# Reading a nanobody interface through its mutations

The starting design is a nanobody (VHH) modelled against a DM2 domain-containing protein from a candidate division WOR-3 bacterium. Every structure here is computed, and every gain, loss or unchanged result is an estimate, with nothing measured.

Target: MPRGQALMNRTVKLTEAMQPVFGPGKTIKVRDINKKLWAYIKKHKLMSGEGPLMKRTIKLTPELQALMGKKVSVKVGEMMKLLWKYINANKLF

Starting nanobody: EVQLVESGGGTVQPGGSLRLSCEVSGTTVDYVNVGWDRQAPGKQRELVATILAAGITLYADSVKGRFAISRDKDKNTVYLEMNNLKPEDTAVYYCDVEYLSSRTEEFANSWGQGTQVTVSS

Predicted complex (target, then binder):
Amino acid sequence: MPRGQALMNRTVKLTEAMQPVFGPGKTIKVRDINKKLWAYIKKHKLMSGEGPLMKRTIKLTPELQALMGKKVSVKVGEMMKLLWKYINANKLF
Amino acid sequence: EVQLVESGGGTVQPGGSLRLSCEVSGTTVDYVNVGWDRQAPGKQRELVATILAAGITLYADSVKGRFAISRDKDKNTVYLEMNNLKPEDTAVYYCDVEYLSSRTEEFANSWGQGTQVTVSS
Repeated sequence: MPRGQALMNRTVKLTEAMQPVFGPGKTIKVRDINKKLWAYIKKHKLMSGEGPLMKRTIKLTPELQALMGKKVSVKVGEMMKLLWKYINANKLF
Repeated sequence: EVQLVESGGGTVQPGGSLRLSCEVSGTTVDYVNVGWDRQAPGKQRELVATILAAGITLYADSVKGRFAISRDKDKNTVYLEMNNLKPEDTAVYYCDVEYLSSRTEEFANSWGQGTQVTVSS
């Protein structure tokens, strides 16, 4: 069994606001959260800027704003922090 | 590529303390979720503690109040302080991170080699 399996098998509850990004259903596994978020970013071509990836800018769609706050854009690193802040604030993990 | 170097394991008596370290290279620790898992012989791997990118900490009930997870951005290191150790805390402890790779522009995982903690009288 790969290392980190216990964390990656834990589930997060999905709110309706999360479904446009993470898919239908009531839960999602931890291992799928970042991958589905990043797939959404790439599908909608939301990343811009140059240099280190974590310093680049993500344009927030209305769907992302529902999770991360009403901002035009955020840095990649801040996007990661905001998503998990939303998850914790809504007691989804 | 992100790499993790775990250290700080050892043998202690019941009631003792240890601090585990997970030195991370290749990403910034406050942009990722870092978890500490443990696996005792014959048992399933279990999540012990996690520190989220937002700085929020979560603990398994079995260690709440005794273990503390923290991070130091200047040293890019995550710590697990383990106090009042009990024989049932004996296990290999693993640090895990999921990060966004600049090389591949995809999420990847890294984990450490594990560090042994033995609590015996």

Numbering runs sequentially along each chain, without an antibody scheme. Residues belong to the binder unless marked as the target's.

The nanobody sits against a largely helical surface. CDR1 reaches target M54, G77 and K81, while CDR2 lies along target W84, K85, N88 and F93. CDR3 covers target N34, W38, L53 and M80 and forms salt bridges with target K42 and R56. Each candidate is compared with the baseline, the best design so far.

## A53G + D96R

A53 in CDR2 grazes target M80 and K81, and D96 in CDR3 hydrogen-bonds to the backbone of target G4. Does this candidate bind better or worse than the baseline?

Far worse, by prediction, and no reliable pose emerges. Glycine may loosen CDR2, or arginine may suit the positively charged target poorly.

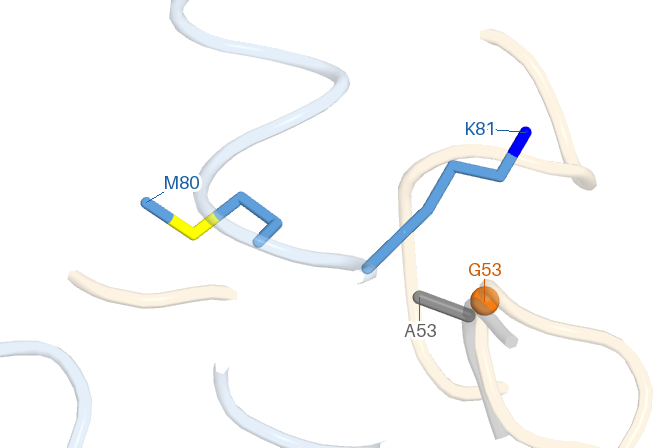
A53G laid onto the earlier pose near target M80 and K81, with the old side chain gray, the new orange and target residues blue. The close-ups each come from a single predicted structure, whose polar contacts are dashed; a bond that most other predictions lack is treated as absent in the text.

## E98L + F107P

E98 hydrogen-bonds to target N34, and F107 packs against target N34, W38 and M80. Is binding lost?

Yes, predicted binding declines, and the placement becomes uncertain. Leucine cannot make that hydrogen bond and proline lacks the aromatic ring, so either could be responsible.

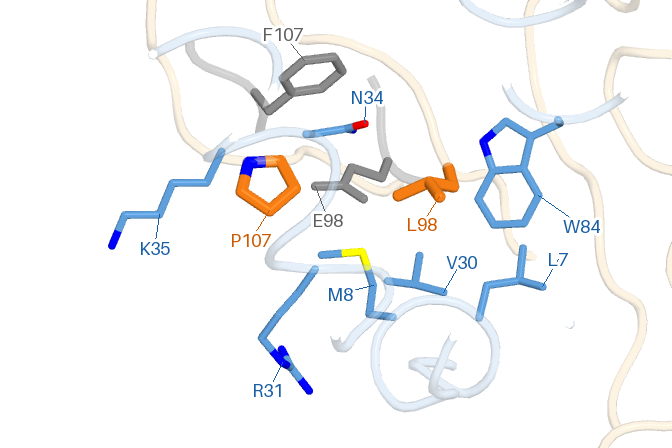
E98L + F107P with target R31, N34, K35 and W84.

## S102R + E106K

S102 brushes target L53, and E106 forms a salt bridge with target K42. Would these mutations help or hurt?

They hurt badly in the model, leaving no dependable pose. Both add positive charge near target K42 and R56, making repulsion a plausible cause.

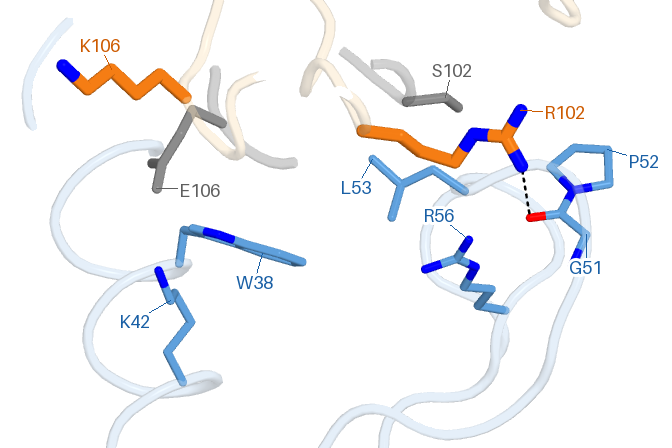
S102R + E106K with target W38, K42, L53 and R56.

## L100A + F107Y

L100 rests on target W38 and L53, and F107 shares target W38 with it. Does this pair favour binding or disfavour it?

The prediction strongly disfavours it, and the complex is unresolved. Alanine removes hydrophobic surface, while tyrosine's hydroxyl may fit poorly near target M80.

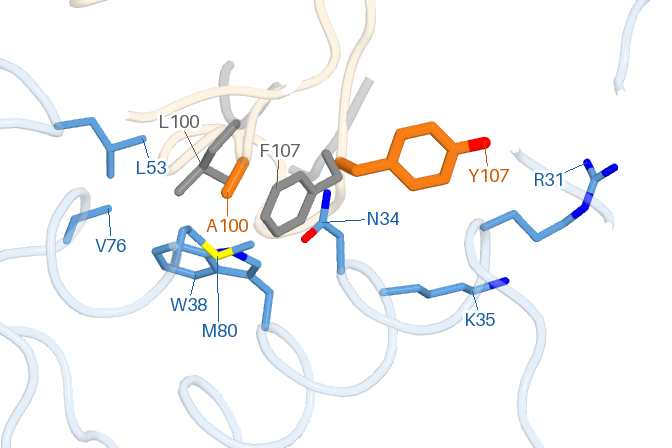
L100A + F107Y with target N34, W38, L53 and M80.

## D30E + A54P + L58M + D96R

D30 pairs with target K81, A54 touches target K85, L58 meets target F93, and D96 bonds to target G4. True or false: this candidate is a weaker binder.

True, it is predicted to be weaker, with no trustworthy pose. D96R appears in a second setback, though proline could also distort CDR2.

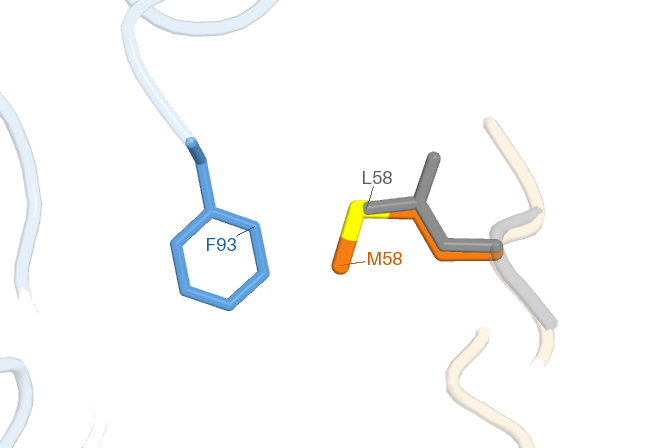
L58M laid onto the earlier pose beside target F93.

## L58G + F107L

L58 contacts target F93, and F107 sits against target N34, W38 and M80. If I order this candidate, should I expect better or worse binding?

Expect much worse; the model cannot place it securely. Both mutations shrink hydrophobic side chains, probably leaving gaps.

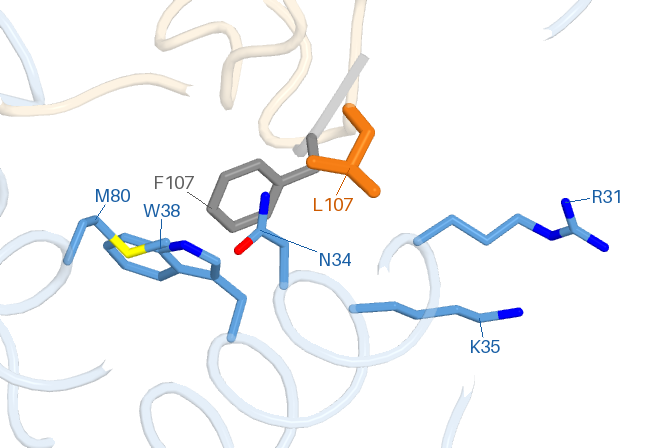
F107L with target N34, W38 and M80.

## I56L + L58M + E105R + E106P

I56 and L58 touch target N88 and F93, respectively. E105 pairs with target R56 and bonds through its backbone to target W38, while E106 pairs with target K42. Does binding suffer?

Yes, computed binding falls steeply, without a settled pose. Removing both acids while adding arginine and proline seems more disruptive than the conservative CDR2 swaps, but their effects are not separated.

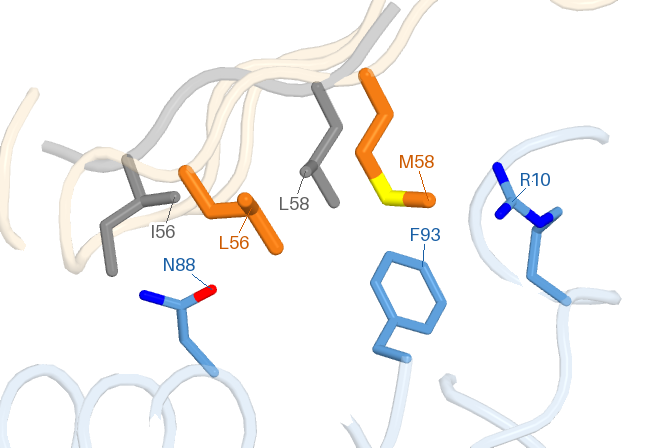
I56L + L58M with target R10, N88 and F93.

## N109H

N109 in CDR3 makes only glancing contact with target M8. Would histidine help or hurt?

Neither, really: predicted binding is about the same. H109 packs against target R3, which also gains a salt bridge with D96. These contacts near the target's N-terminus apparently add little, and the starting design remains the baseline.

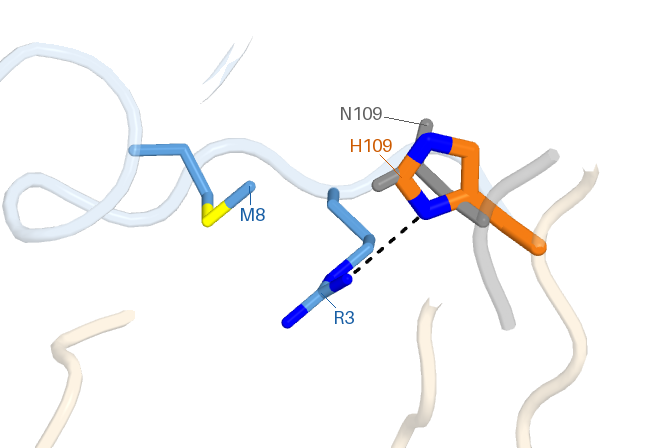
N109H with target R3 and M8.

## G35S + A108Q

Neither G35 in CDR1 nor A108 in CDR3 touches the target consistently. Do these mutations favour binding or disfavour it?

They favour it in the prediction, and both enter the baseline. S35 just reaches target L7, while Q108 makes no lasting contact. The contacts do not explain the gain.

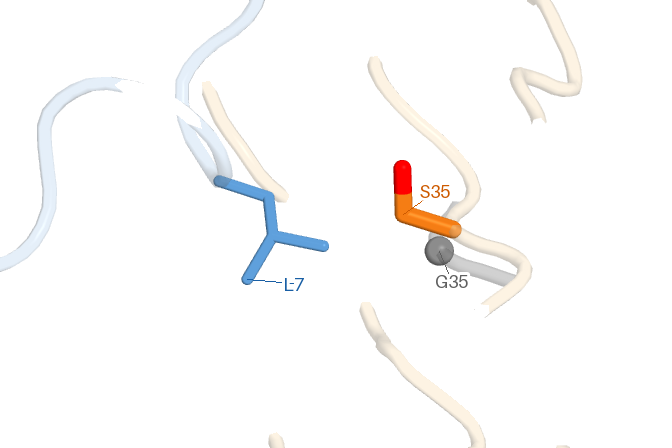
G35S beside target L7.

## L52E + L58A + L100Y + F107Y

L52 lies on target W84 and F93, and L58 also meets target F93. L100 and F107 both press on target W38. True or false: these mutations weaken binding.

True, the modelled loss is large and the pose indeterminate. Added charge, lost bulk and larger polar side chains probably disturb both hydrophobic patches.

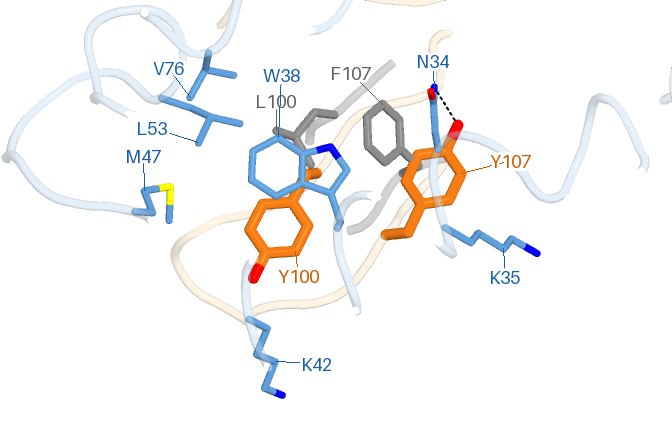
L100Y + F107Y with target N34, W38, L53 and V76.

## I56H

I56 in CDR2 packs against target N88. Is the histidine candidate a better or worse one to order?

Better; predicted binding improves, and H56 joins the baseline. It keeps the packing and adds a hydrogen bond to target N88, something isoleucine's side chain cannot do and a likely source of the gain. N33 also meets target W84, while framework L47 leaves target A6.

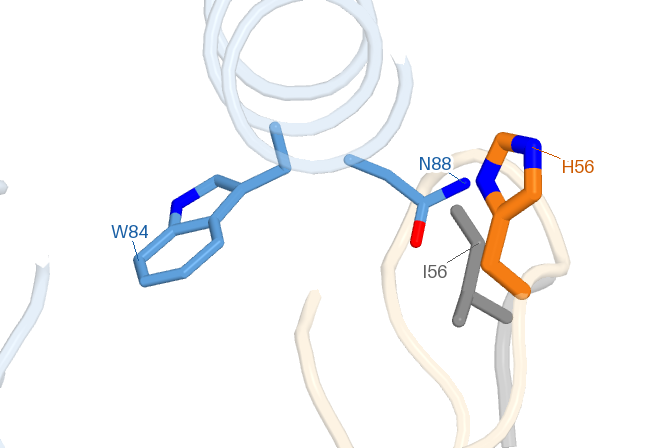
I56H with target W84 and N88.

## Y31R + D96Y + L100S + N109S

Y31 packs against target M54, G77 and K81, and L100 against target W38 and L53. D96 and N109 now touch target Q5. Is binding lost?

Yes, it is predicted to drop sharply, and no convincing pose remains. Arginine near target K81 and serine in a hydrophobic patch are both plausible causes.

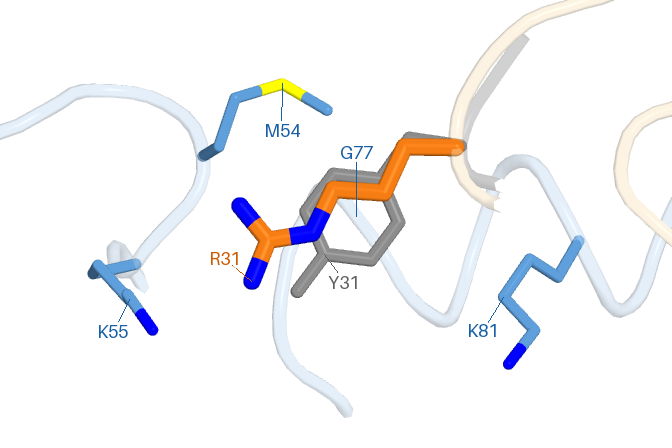
Y31R laid onto the earlier pose with target M54, K55, G77 and K81.

## S35W + N109H

S35 skims target L7, and N109 rests on target Q5. Would this pair help or hurt?

It hurts greatly in the prediction. W35 reaches target V30 and H109 grazes target R31, but the pose shifts. Although A54 gains target K81, D30 loses its salt bridge and Y31 leaves target G77 and K81. On this baseline, the added bulk seems to cost CDR1 its grip.

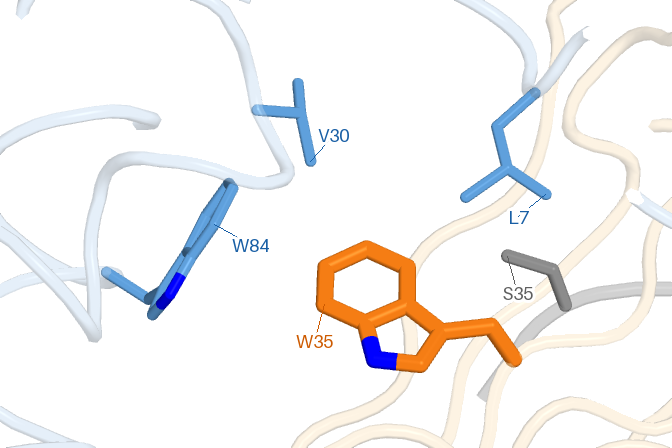
S35W with target L7, V30 and W84.

## T28N + N109H

T28 in CDR1 has no regular target contact, while N109 touches target Q5. Is binding favoured or disfavoured?

Disfavoured, according to the model. N28 stays clear of the target and H109 meets target M8. The D30 salt bridge with target K81 disappears, as does W111's contact with target R3. Those losses may explain the decline, though either mutation could cause them.

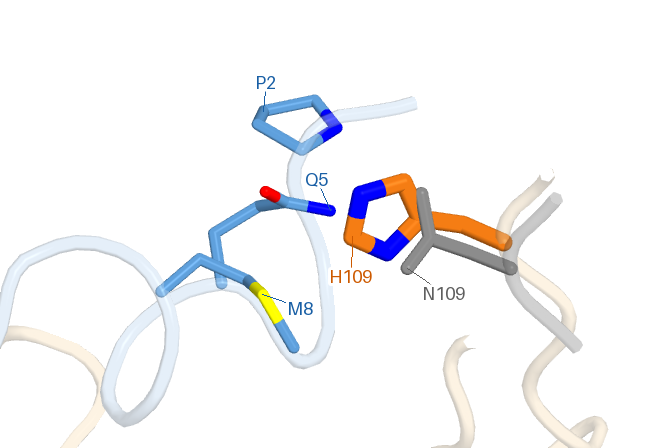
N109H with target P2, Q5 and M8.

## A54G + E105L

A54 touches target K85. E105 pairs with target R56, and its backbone bonds to target W38 and K42. True or false: this candidate binds more weakly.

False, it is predicted to bind more strongly and becomes the baseline. L105 trades the salt bridge for packing on target M47 and keeps the backbone bond to target K42. G54 lightly contacts target W84 and N88.

The pose shifts: Y31 leaves target K81, hydrogen-bonds to target W38 and packs against target V76 and M80. N33 leaves target W84, and H56 packs less on target N88. Leucine plausibly suits the methionine, but glycine may also enable the move.

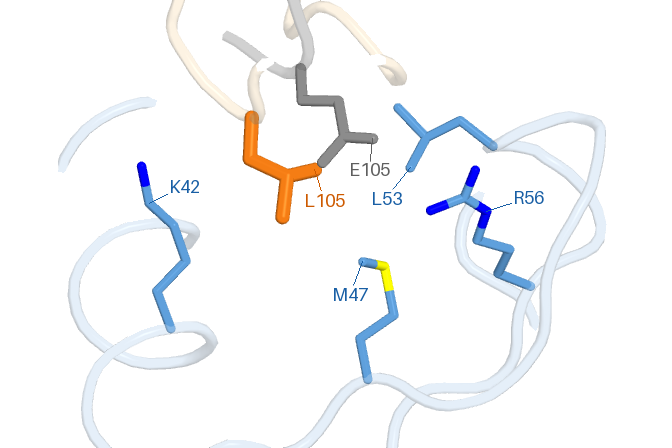
E105L with target K42, M47, L53 and R56.

## H56I

H56 now lies against target W84 and F93 and hydrogen-bonds to target N88. Would restoring isoleucine give a better or worse binder?

A far worse one, by prediction. I56 packs on target N88 without the hydrogen bond, and the pose moves. T50, L58 and E98 gain contacts, but Y31 loses target W38, V76 and M80. Histidine appears to support this baseline's particular seating.

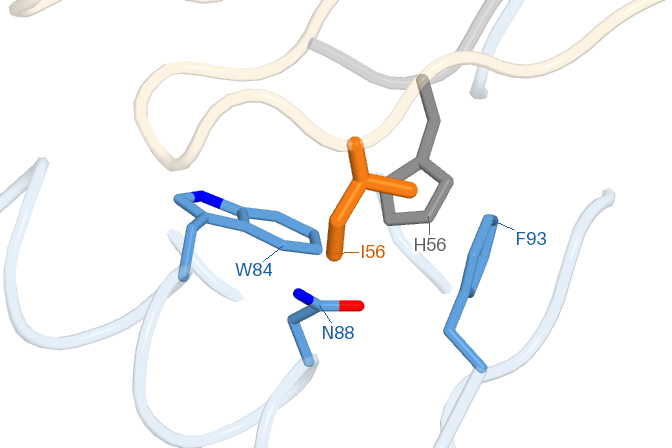
H56I with target W84, N88 and F93.

## S35W + H56I + S102A + N109H

S35 and N109 now lack persistent contacts. H56 holds target W84, N88 and F93, while S102 brushes target L53 and R56. Is binding lost?

No, predicted binding is gained, and all these mutations are kept. In a shifted pose, W35 packs against target L7, V30 and R31, and I56 against target W84, N88 and F93. A102 meets target L53, and H109 grazes target R31.

Y31 gives up target W38 and V76 but regains target K81. N33 hydrogen-bonds to target W84, while L52 leaves target V30. Mutations from earlier setbacks may work here because this seating accommodates tryptophan while CDR1 holds target K81. None can be credited alone.

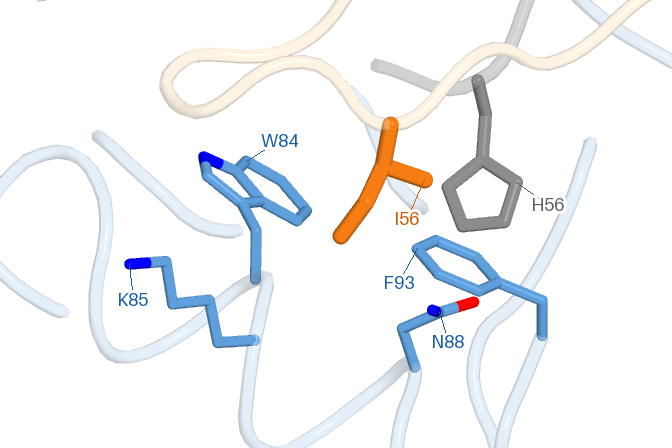
H56I with target W84, K85, N88 and F93.

## What this target wants

That candidate is the best overall, with a confidently modelled interface and far better predicted binding than the start. It carries G35W + A54G + S102A + E105L + A108Q + N109H.

Final nanobody: EVQLVESGGGTVQPGGSLRLSCEVSGTTVDYVNVWWDRQAPGKQRELVATILAGGITLYADSVKGRFAISRDKDKNTVYLEMNNLKPEDTAVYYCDVEYLSARTLEFQHSWGQGTQVTVSS

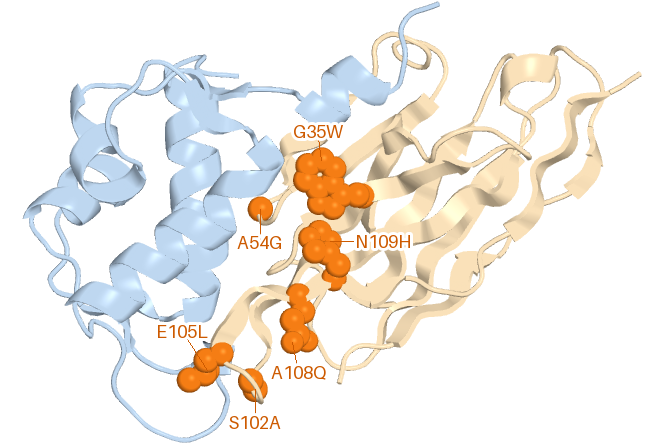
The final complex, with the target pale blue, the binder pale orange and side chains that differ from the start as orange spheres.

The predictions favour broad hydrophobic coverage. F107 and L100 cover target W38, with A102 on target L53 and L105 on target M47. L52, I56 and L58 cover the patch around target W84 and F93, and Y31 lies across target M54, G77 and K81. Every candidate replacing F107, L100 or L58 fares worse, though always with other mutations present.

Polar partners complete the modelled interface: acidic D30 and E106 for target K81 and K42, and hydrogen-bonding E98 and N33 for target N34 and W84.

Positions 35 and 56 depend on context. Tryptophan at 35 and isoleucine at 56 suit the final combination, while histidine at 56 is preferred in both direct comparisons. The predictions argue against adding arginine or lysine near this basic surface, shrinking the central hydrophobic side chains, or putting proline in the contact loops.